Engineer: A loop tryptophan sits among the helices at this site on a four helix bundle protein from Rhodospirillales.

The target sequence is: MLLEVIYGELRDMWLVESQYEFSRFWLGQSRSYMSCAKARKRQPSLLVLMRLSQRLTSISAKYAAVATTEMERVNCYRLAALSDQVGNALGHQLLSGG

The starting nanobody is: EVQLVESGGGLVQPGGSLRLSCAASGFTFDSFDRIGWVRRAPGKGEELVAYLAILLGYTDYADSVKGRFTISADISKNTAYLQMNSLRVEDTAVYYCAKGGGVDDGGTVHWGQGTLVTVSS

This is the structural model for those sequences.
């Protein structure tokens, strides 16, 4: 599931500490969104993907502005890769609707 | 030596306000830090009342204090804050500042010594 992959990567980079934080900050949804989506095997809506993409872009810029260690610089590339993954999912969903 | 020192506690009447401070020494707060305020009331366990992820600007609050407490940090002053408004008797507790989980310290949580807040008529 795309959202689980994104969550796991962000958690490994210390950019999220719980599924509640992920749901609220990264997805712009209620605290229970991720647990409910996982339980129901629900795919994210276009709106959720757009909000996640906006957050990734914003936080990636903030992260790059303050990154100083080698691990932090590596995380800049990881964030760019996540942004690409979400952008690809958005594009696929938009084209599929047409 | 890394140290967090809380201040600003005291005796206040119900409905009053206090601002707690948490000053860092031996290190500086940075954008990657996450700050928590935890309280322990007499005979009760610990409760995380406020949480801030500085880089994200993300805050979260316990339901018991939501709308009344505000967490913030000022990196330039190396200090985090908890603004407590509309205080109630049940807010009486020792309040601890905690700094946690960054890439540079492997997720270690640092705690202050606590500051007592007493809300009483």
């Amino acid at each position: 599931m795309l959202l689980e992959v994104i969550y796991g990567e962000l958690r490994d980079m210390w950019l999220v500490e719980s599924q509640y934080e992920f749901s609220r900050f990264w997805l712009g949804q209620s605290r229970s969104y991720m647990s409910c989506a996982k339980a129901r095997k629900r795919q994210p809506s276009l709106l959720v993907l757009m909000r996640l993409s906006q957050r990734l872009t914003s936080i990636s810029a903030k992260y790059a502005a303050v990154a100083t260690t080698e691990m932090e610089r590596v995380n800049c590339y990881r964030l760019a890769a996540l942004s690409d993954q979400v952008g690809n999912a958005l594009g696929h969903q938009l084209l599929s609707g047409g | 030596e890394v140290q967090l020192v809380e201040s600003g506690g005291g005796l206040v009447q119900p409905g009053g306000s206090l601002r707690l401070s948490c000053a860092a020494s031996g290190f500086t707060f940075d954008s990657f830090d996450r700050i928590g305020w935890v309280r322990r009331a007499p005979g009760k366990g610990e409760e995380l009342v406020a949480y801030l992820a500085i880089l994200l600007g993300y805050t979260d609050y316990a339901d018991s204090v939501k709308g009344r407490f505000t967490i913030s940090a000022d990196i330039s002053k190396n200090t985090a804050y908890l603004q407590m408004n509309s205080l109630r008797v049940e807010d009486t507790a020792v309040y601890y500042c905690a700094k946690g989980g960054g890439v540079d310290d492997g997720g270690t949580v640092h705690w202050g010594q606590g500051t007592l807040v007493t809300v009483s008529s």

How do they meet?

Analyst: Numbering each chain sequentially, the binder's CDR1 reaches target Glu17, Glu21 and Tyr63, CDR2 lies around target Phe25, and CDR3 meets that tryptophan, Trp14. All structures and binding changes here are computed, with no confirmation by measurement.

Engineer: Should I prioritize the binder changes Arg34→Met and Gly102→Phe?

Analyst: No, predicted binding falls sharply against the start, our reference. Arg34 in CDR1 forms salt bridges with target Glu17 and Glu21 and hydrogen-bonds to the Trp14 and Leu15 backbone. Methionine can do neither, which may explain why the variant has no reliable pose.

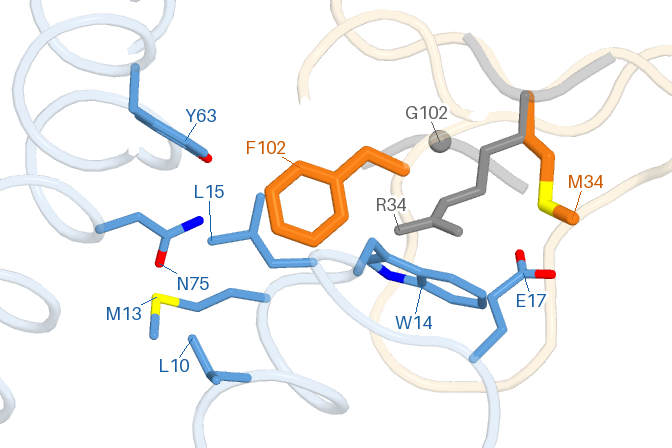
Arg34→Met and Gly102→Phe are overlaid near target Trp14 and Glu17, with old side chains gray, new ones orange and target residues blue. Dashes in these pictures mark polar contacts in a single prediction; the text follows the consensus of the predictions, so the two can differ.

Engineer: Is the variant with Arg34→Asn and Val103→Phe a poorer binder than the reference?

Analyst: Yes, far poorer in the prediction, with no settled placement. Asparagine is polar but lacks arginine's charge and reach. Phenylalanine may also crowd the spot where CDR3's Val103 rests on target Trp14 and Met71.

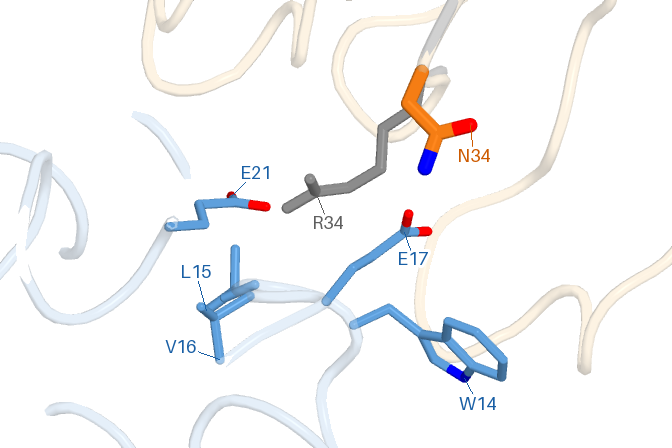
Arg34→Asn is overlaid near target Glu17 and Glu21.

Engineer: Is Tyr58→Asp with Thr59→Lys neutral for binding?

Analyst: No, it is predicted to be very detrimental, and the pose is uncertain. In CDR2, Tyr58 lies against target Glu21, Arg24 and Phe25, hydrogen-bonding to Arg24, which Thr59 only grazes. Aspartate plausibly sacrifices the ring's packing and repels Glu21.

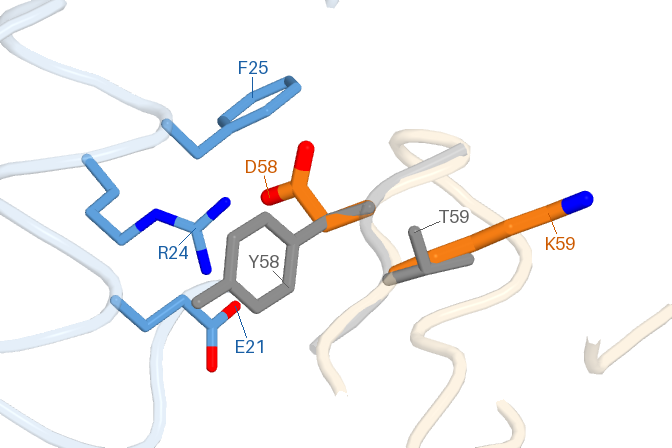
Tyr58→Asp and Thr59→Lys are overlaid near target Glu21, Arg24 and Phe25.

Engineer: Should I prioritize Phe32→Ala with Val103→Tyr?

Analyst: No, expected binding drops steeply, leaving no dependable pose. Phe32 in CDR1 nestles against target Tyr63, Val66 and Glu72. Alanine probably cannot fill that space, though the larger side chain at 103 may share the blame.

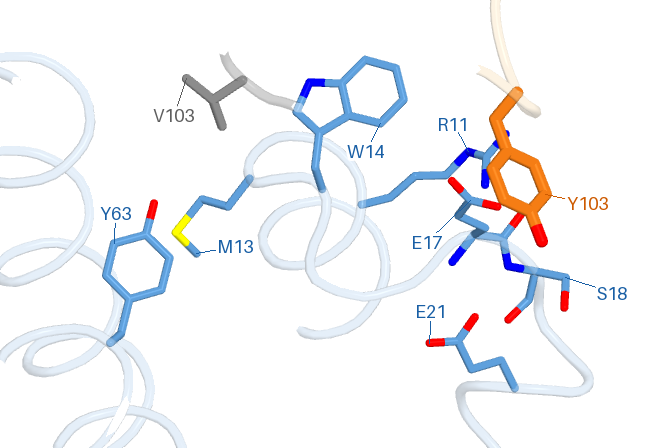
Val103→Tyr is overlaid near target Met13 and Trp14.

Engineer: Do Gly100→Lys and Thr108→Val make a poorer binder?

Analyst: No, a better one by prediction, and it becomes the reference. Neither CDR3 position had a lasting target contact. Lys100 now rests on target Trp14 and forms a salt bridge with Glu17. Val108 stays uninvolved, so the added charge pairing is the likelier cause.

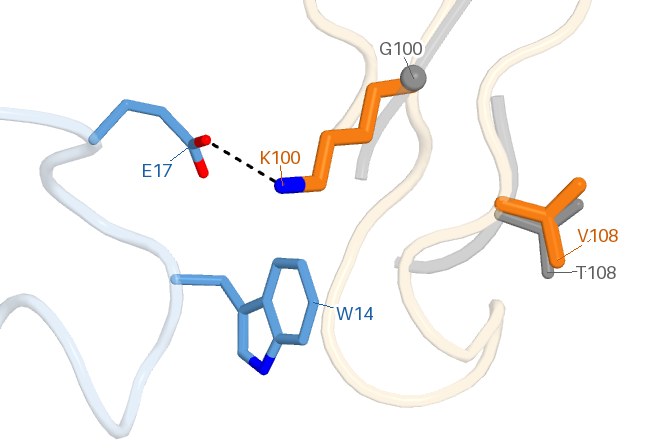
Gly100→Lys and Thr108→Val appear with target Trp14 and Glu17.

Engineer: Is Arg34→Asp with Lys100→Tyr neutral?

Analyst: No, modelled binding is much worse, with no trustworthy pose. The positive partners of target Glu17 disappear, and aspartate presumably faces repulsion from that acidic patch.

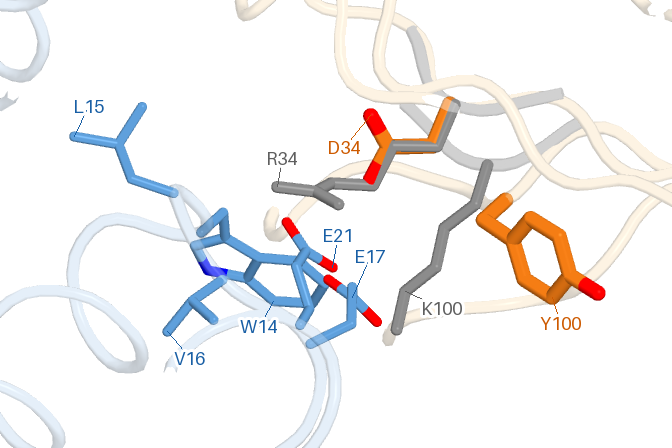
Arg34→Asp and Lys100→Tyr are overlaid near target Glu17 and Glu21.

Engineer: Does Tyr58→His with Gly102→Tyr deserve priority?

Analyst: No, predicted binding falls. His58 keeps target Glu21 and Phe25 but loses Arg24. Tyr102 settles on target Trp14, as does Arg34, and Phe32 gains a backbone hydrogen bond there. However, Val103 leaves target Trp14 and Met71, and Arg34 loses its bond to Leu15. The losses apparently outweigh the gains.

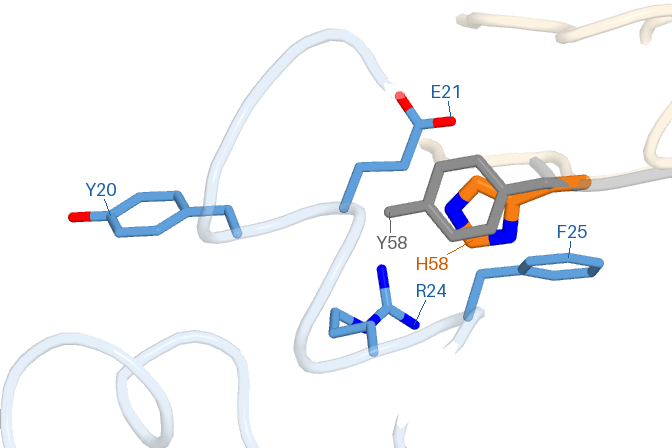
Tyr58→His appears with target Glu21, Arg24 and Phe25.

Engineer: Is the variant with Tyr51→Phe and Gly107→Val a poorer binder?

Analyst: Yes, it is computed to be poorer. In CDR2, either ring at 51 only skims target Glu17 and Glu21, while Val107 in CDR3 gains packing against target Trp14. These contacts don't explain the decline.

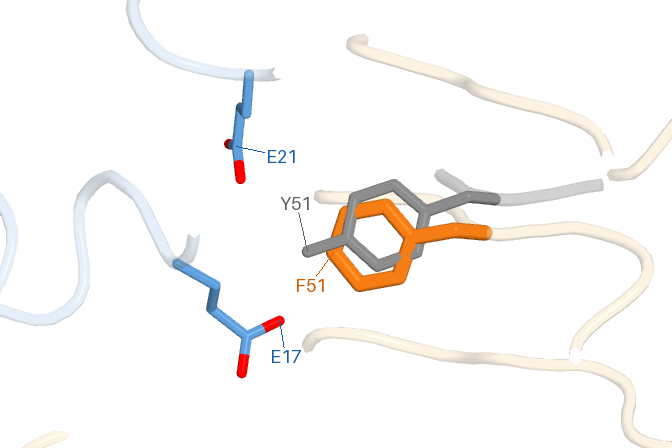
Tyr51→Phe appears with target Glu17 and Glu21.

Engineer: Is Arg34→Phe with Leu56→Asn neutral?

Analyst: No, it is strongly detrimental in the prediction, and placement is unresolved. Both changes seem mismatched: a nonpolar ring replaces the glutamates' charged partner, and a polar amide replaces the CDR2 leucine covering target Phe25 and Ile59.

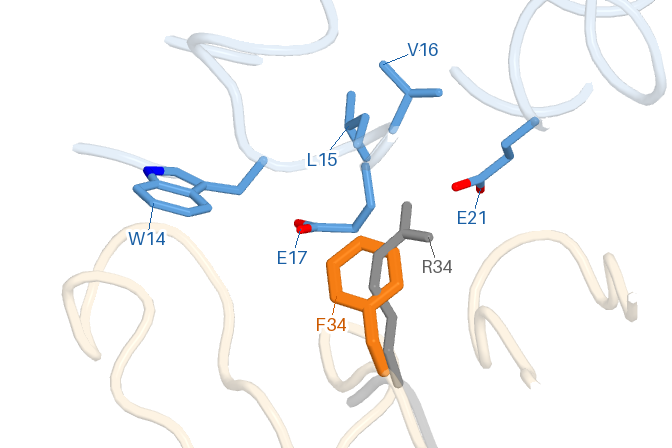
Arg34→Phe appears with target Trp14, Glu17 and Glu21.

Engineer: Should I prioritize Tyr51→Gly with Asp104→Ser?

Analyst: Yes, predicted binding rises, making this the reference. Asp104 in CDR3 sat near target Glu72, a like charge. Serine hydrogen-bonds to it and keeps the bond to target Thr69. Gly51 makes no stable contact, but Leu55 gains target Tyr63 and Leu56 gains target Leu15, while Arg34 loses its bonds to the target backbone. Relieved repulsion and closer CDR2 packing could each contribute.

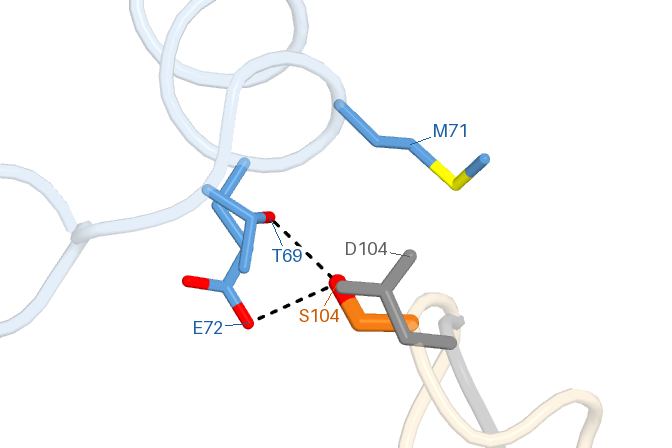
Asp104→Ser appears with target Thr69 and Glu72.

Engineer: Do Phe32→Ser and Gly101→Asp make a poorer binder?

Analyst: Yes, much poorer as modelled, and the pose shifts. Ser32 loses the ring's contacts with target Tyr63, Val66 and Glu72, and position 101 remains disengaged. That suggests the ring helps seat the binder.

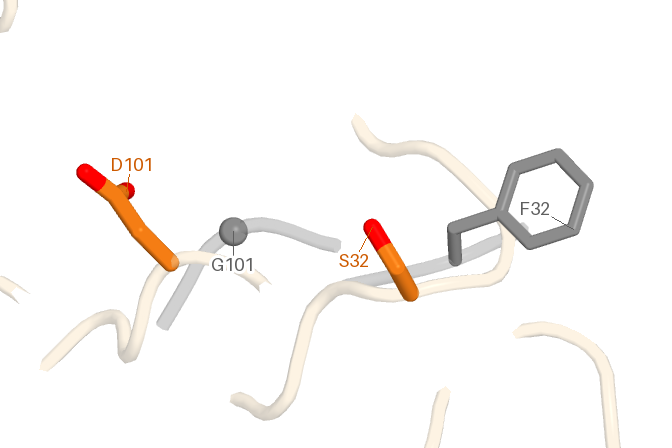
Phe32→Ser and Gly101→Asp appear with the old binder overlaid on the new pose.

Engineer: Is Ser31→Asp with Arg34→Gly neutral?

Analyst: No, expected binding is far weaker, without a credible pose. Glycine removes the salt bridges to target Glu17 and Glu21. Aspartate may also be unwelcome where Ser31 touches the target's nonpolar Val66.

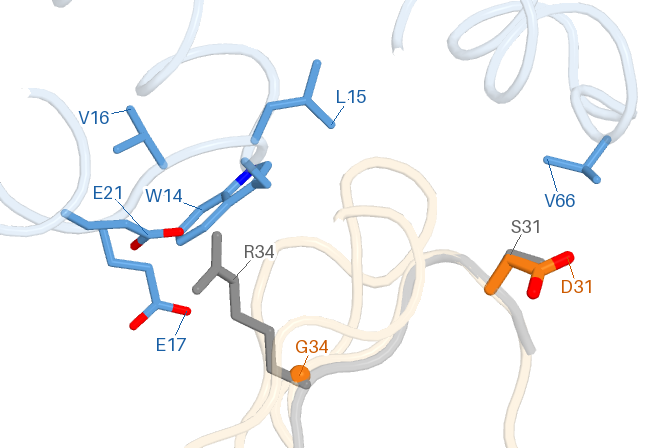
Ser31→Asp and Arg34→Gly appear with target Val66, Glu17 and Glu21.

Engineer: Should Phe32→Tyr with Arg34→Tyr be a priority?

Analyst: No, predicted binding plunges and no clear pose emerges. Losing the charge at 34 again could suffice, so the effect of the extra hydroxyl at 32 is unknown.

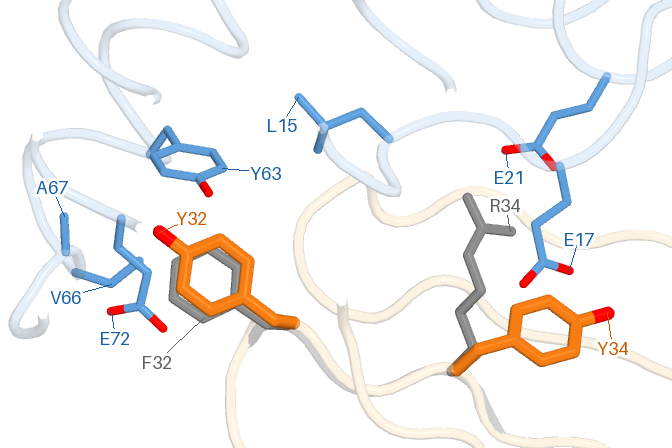
Phe32→Tyr and Arg34→Tyr are overlaid near target Tyr63, Val66 and Glu17.

Engineer: Is the variant with Leu55→Pro and Tyr58→Leu a poorer binder?

Analyst: Yes, far poorer by computation, with its placement in doubt. Leu55 lies against target Lys62 and Tyr63, and proline may distort its loop. Leucine at 58 lacks the flat ring that spanned target Glu21, Arg24 and Phe25.

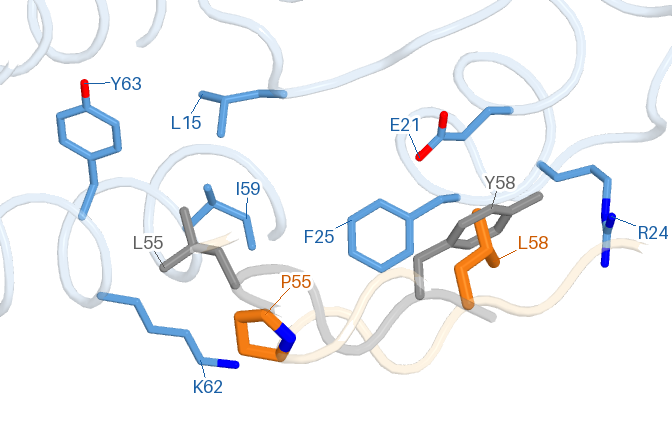
Leu55→Pro and Tyr58→Leu appear with target Lys62, Tyr63 and Phe25.

Engineer: Is Gly101→Asn with Val103→Met neutral?

Analyst: No, it is predicted to be beneficial and becomes the reference. Met103 touches target Met71 and Glu72, where valine touched Trp14 and Met71. Asn101 makes no lasting contact, and Ser104 loses its hydrogen bonds to the target. The longer, flexible methionine may fit better, but the contacts leave the cause open.

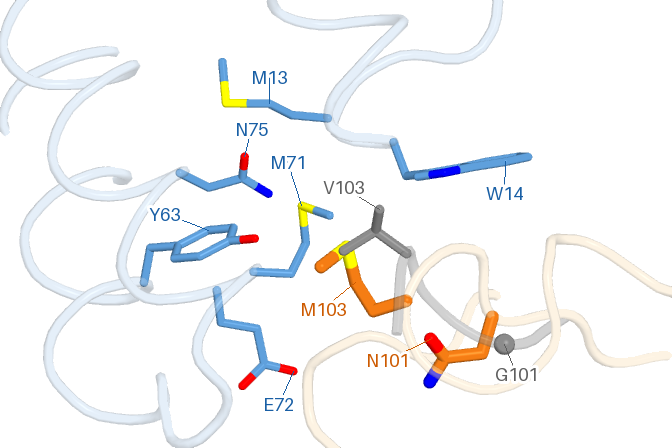
Gly101→Asn and Val103→Met appear with target Trp14, Met71 and Glu72.

Engineer: Should I prioritize Tyr58→His with Gly102→Ile?

Analyst: No, modelled binding falls a long way. His58 keeps tyrosine's packing partners but loses the hydrogen bond to target Arg24. Ile102 leans on target Trp14, which glycine only brushed. The lost bond or reduced loop flexibility could be responsible.

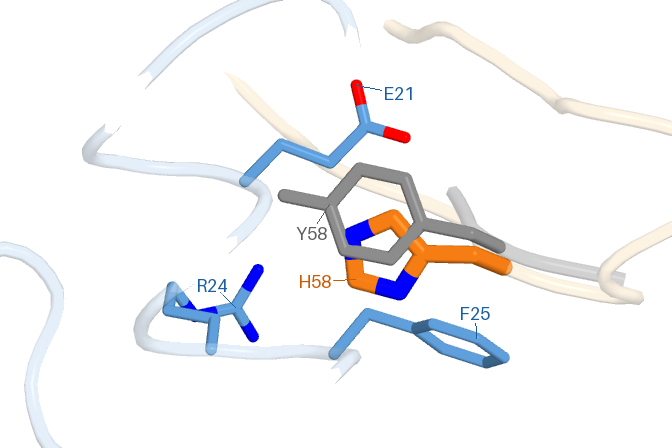
Tyr58→His is shown beside target Glu21, Arg24 and Phe25.

Engineer: Do Lys100→Gln and Met103→Val make a poorer binder?

Analyst: Yes, a far poorer one is predicted. Val103 still meets target Met71 and Glu72, but uncharged Gln100 gives up the salt bridge and merely skims target Trp14 and Glu17. That points toward the charge, without excluding valine's smaller size.

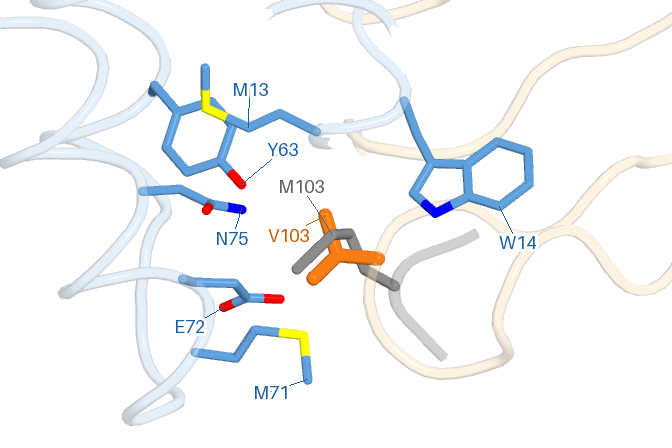
Met103→Val appears with target Met71 and Glu72.

Engineer: Is Lys100→Gly with Gly102→Asp neutral?

Analyst: No, it is computed to be highly detrimental. The bridge from 100 to target Glu17 vanishes, and Asp102, like glycine, hardly reaches target Trp14. Asn101 and Met103 gain packing on that tryptophan, apparently too little to offset a more negative loop facing an acidic site.

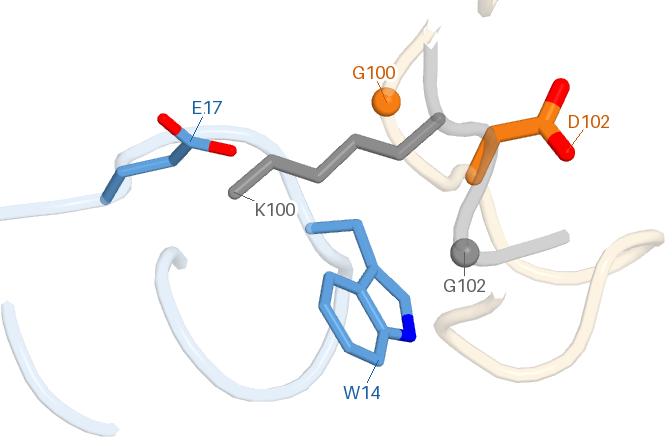
Lys100→Gly and Gly102→Asp appear with target Trp14 and Glu17.

Engineer: Which design is best overall?

Analyst: The one carrying Tyr51→Gly, Gly100→Lys, Gly101→Asn, Val103→Met, Asp104→Ser and Thr108→Val. It is predicted to bind far better than the start, with a confidently modelled interface.

Its sequence is: EVQLVESGGGLVQPGGSLRLSCAASGFTFDSFDRIGWVRRAPGKGEELVAGLAILLGYTDYADSVKGRFTISADISKNTAYLQMNSLRVEDTAVYYCAKKNGMSDGGVVHWGQGTLVTVSS

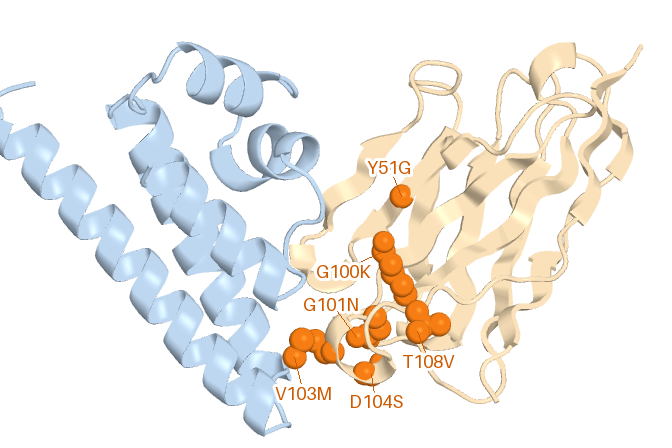
The whole final complex shows the target in pale blue and the binder in pale orange, with changed side chains as orange spheres.

Engineer: What does this target want from a binder?

Analyst: The changes came in pairs, so individual roles are inferred. The predictions favor long, positive side chains at the acidic patch: Arg34 for target Glu17 and Glu21, and Lys100 for Glu17. Nearby, binder Asp60 and Asp63 pair with target Arg24 and Arg31 respectively.

They also favor an aromatic Phe32 against target Tyr63 and Val66, and Tyr58 with its ring on target Phe25 and a hydrogen bond to Arg24. Nonpolar Leu55 and Leu56 cover the surface between, while flexible Met103 and uncharged Ser104 suit the region around target Met71 and Glu72.

They disfavor removing the positive charges, shrinking the rings at 32 and 58, replacing those leucines with proline or a polar residue, and placing acids near the target's glutamates. Bulk at binder 102 or 107 can add contact with target Trp14, yet every such variant has weaker predicted binding.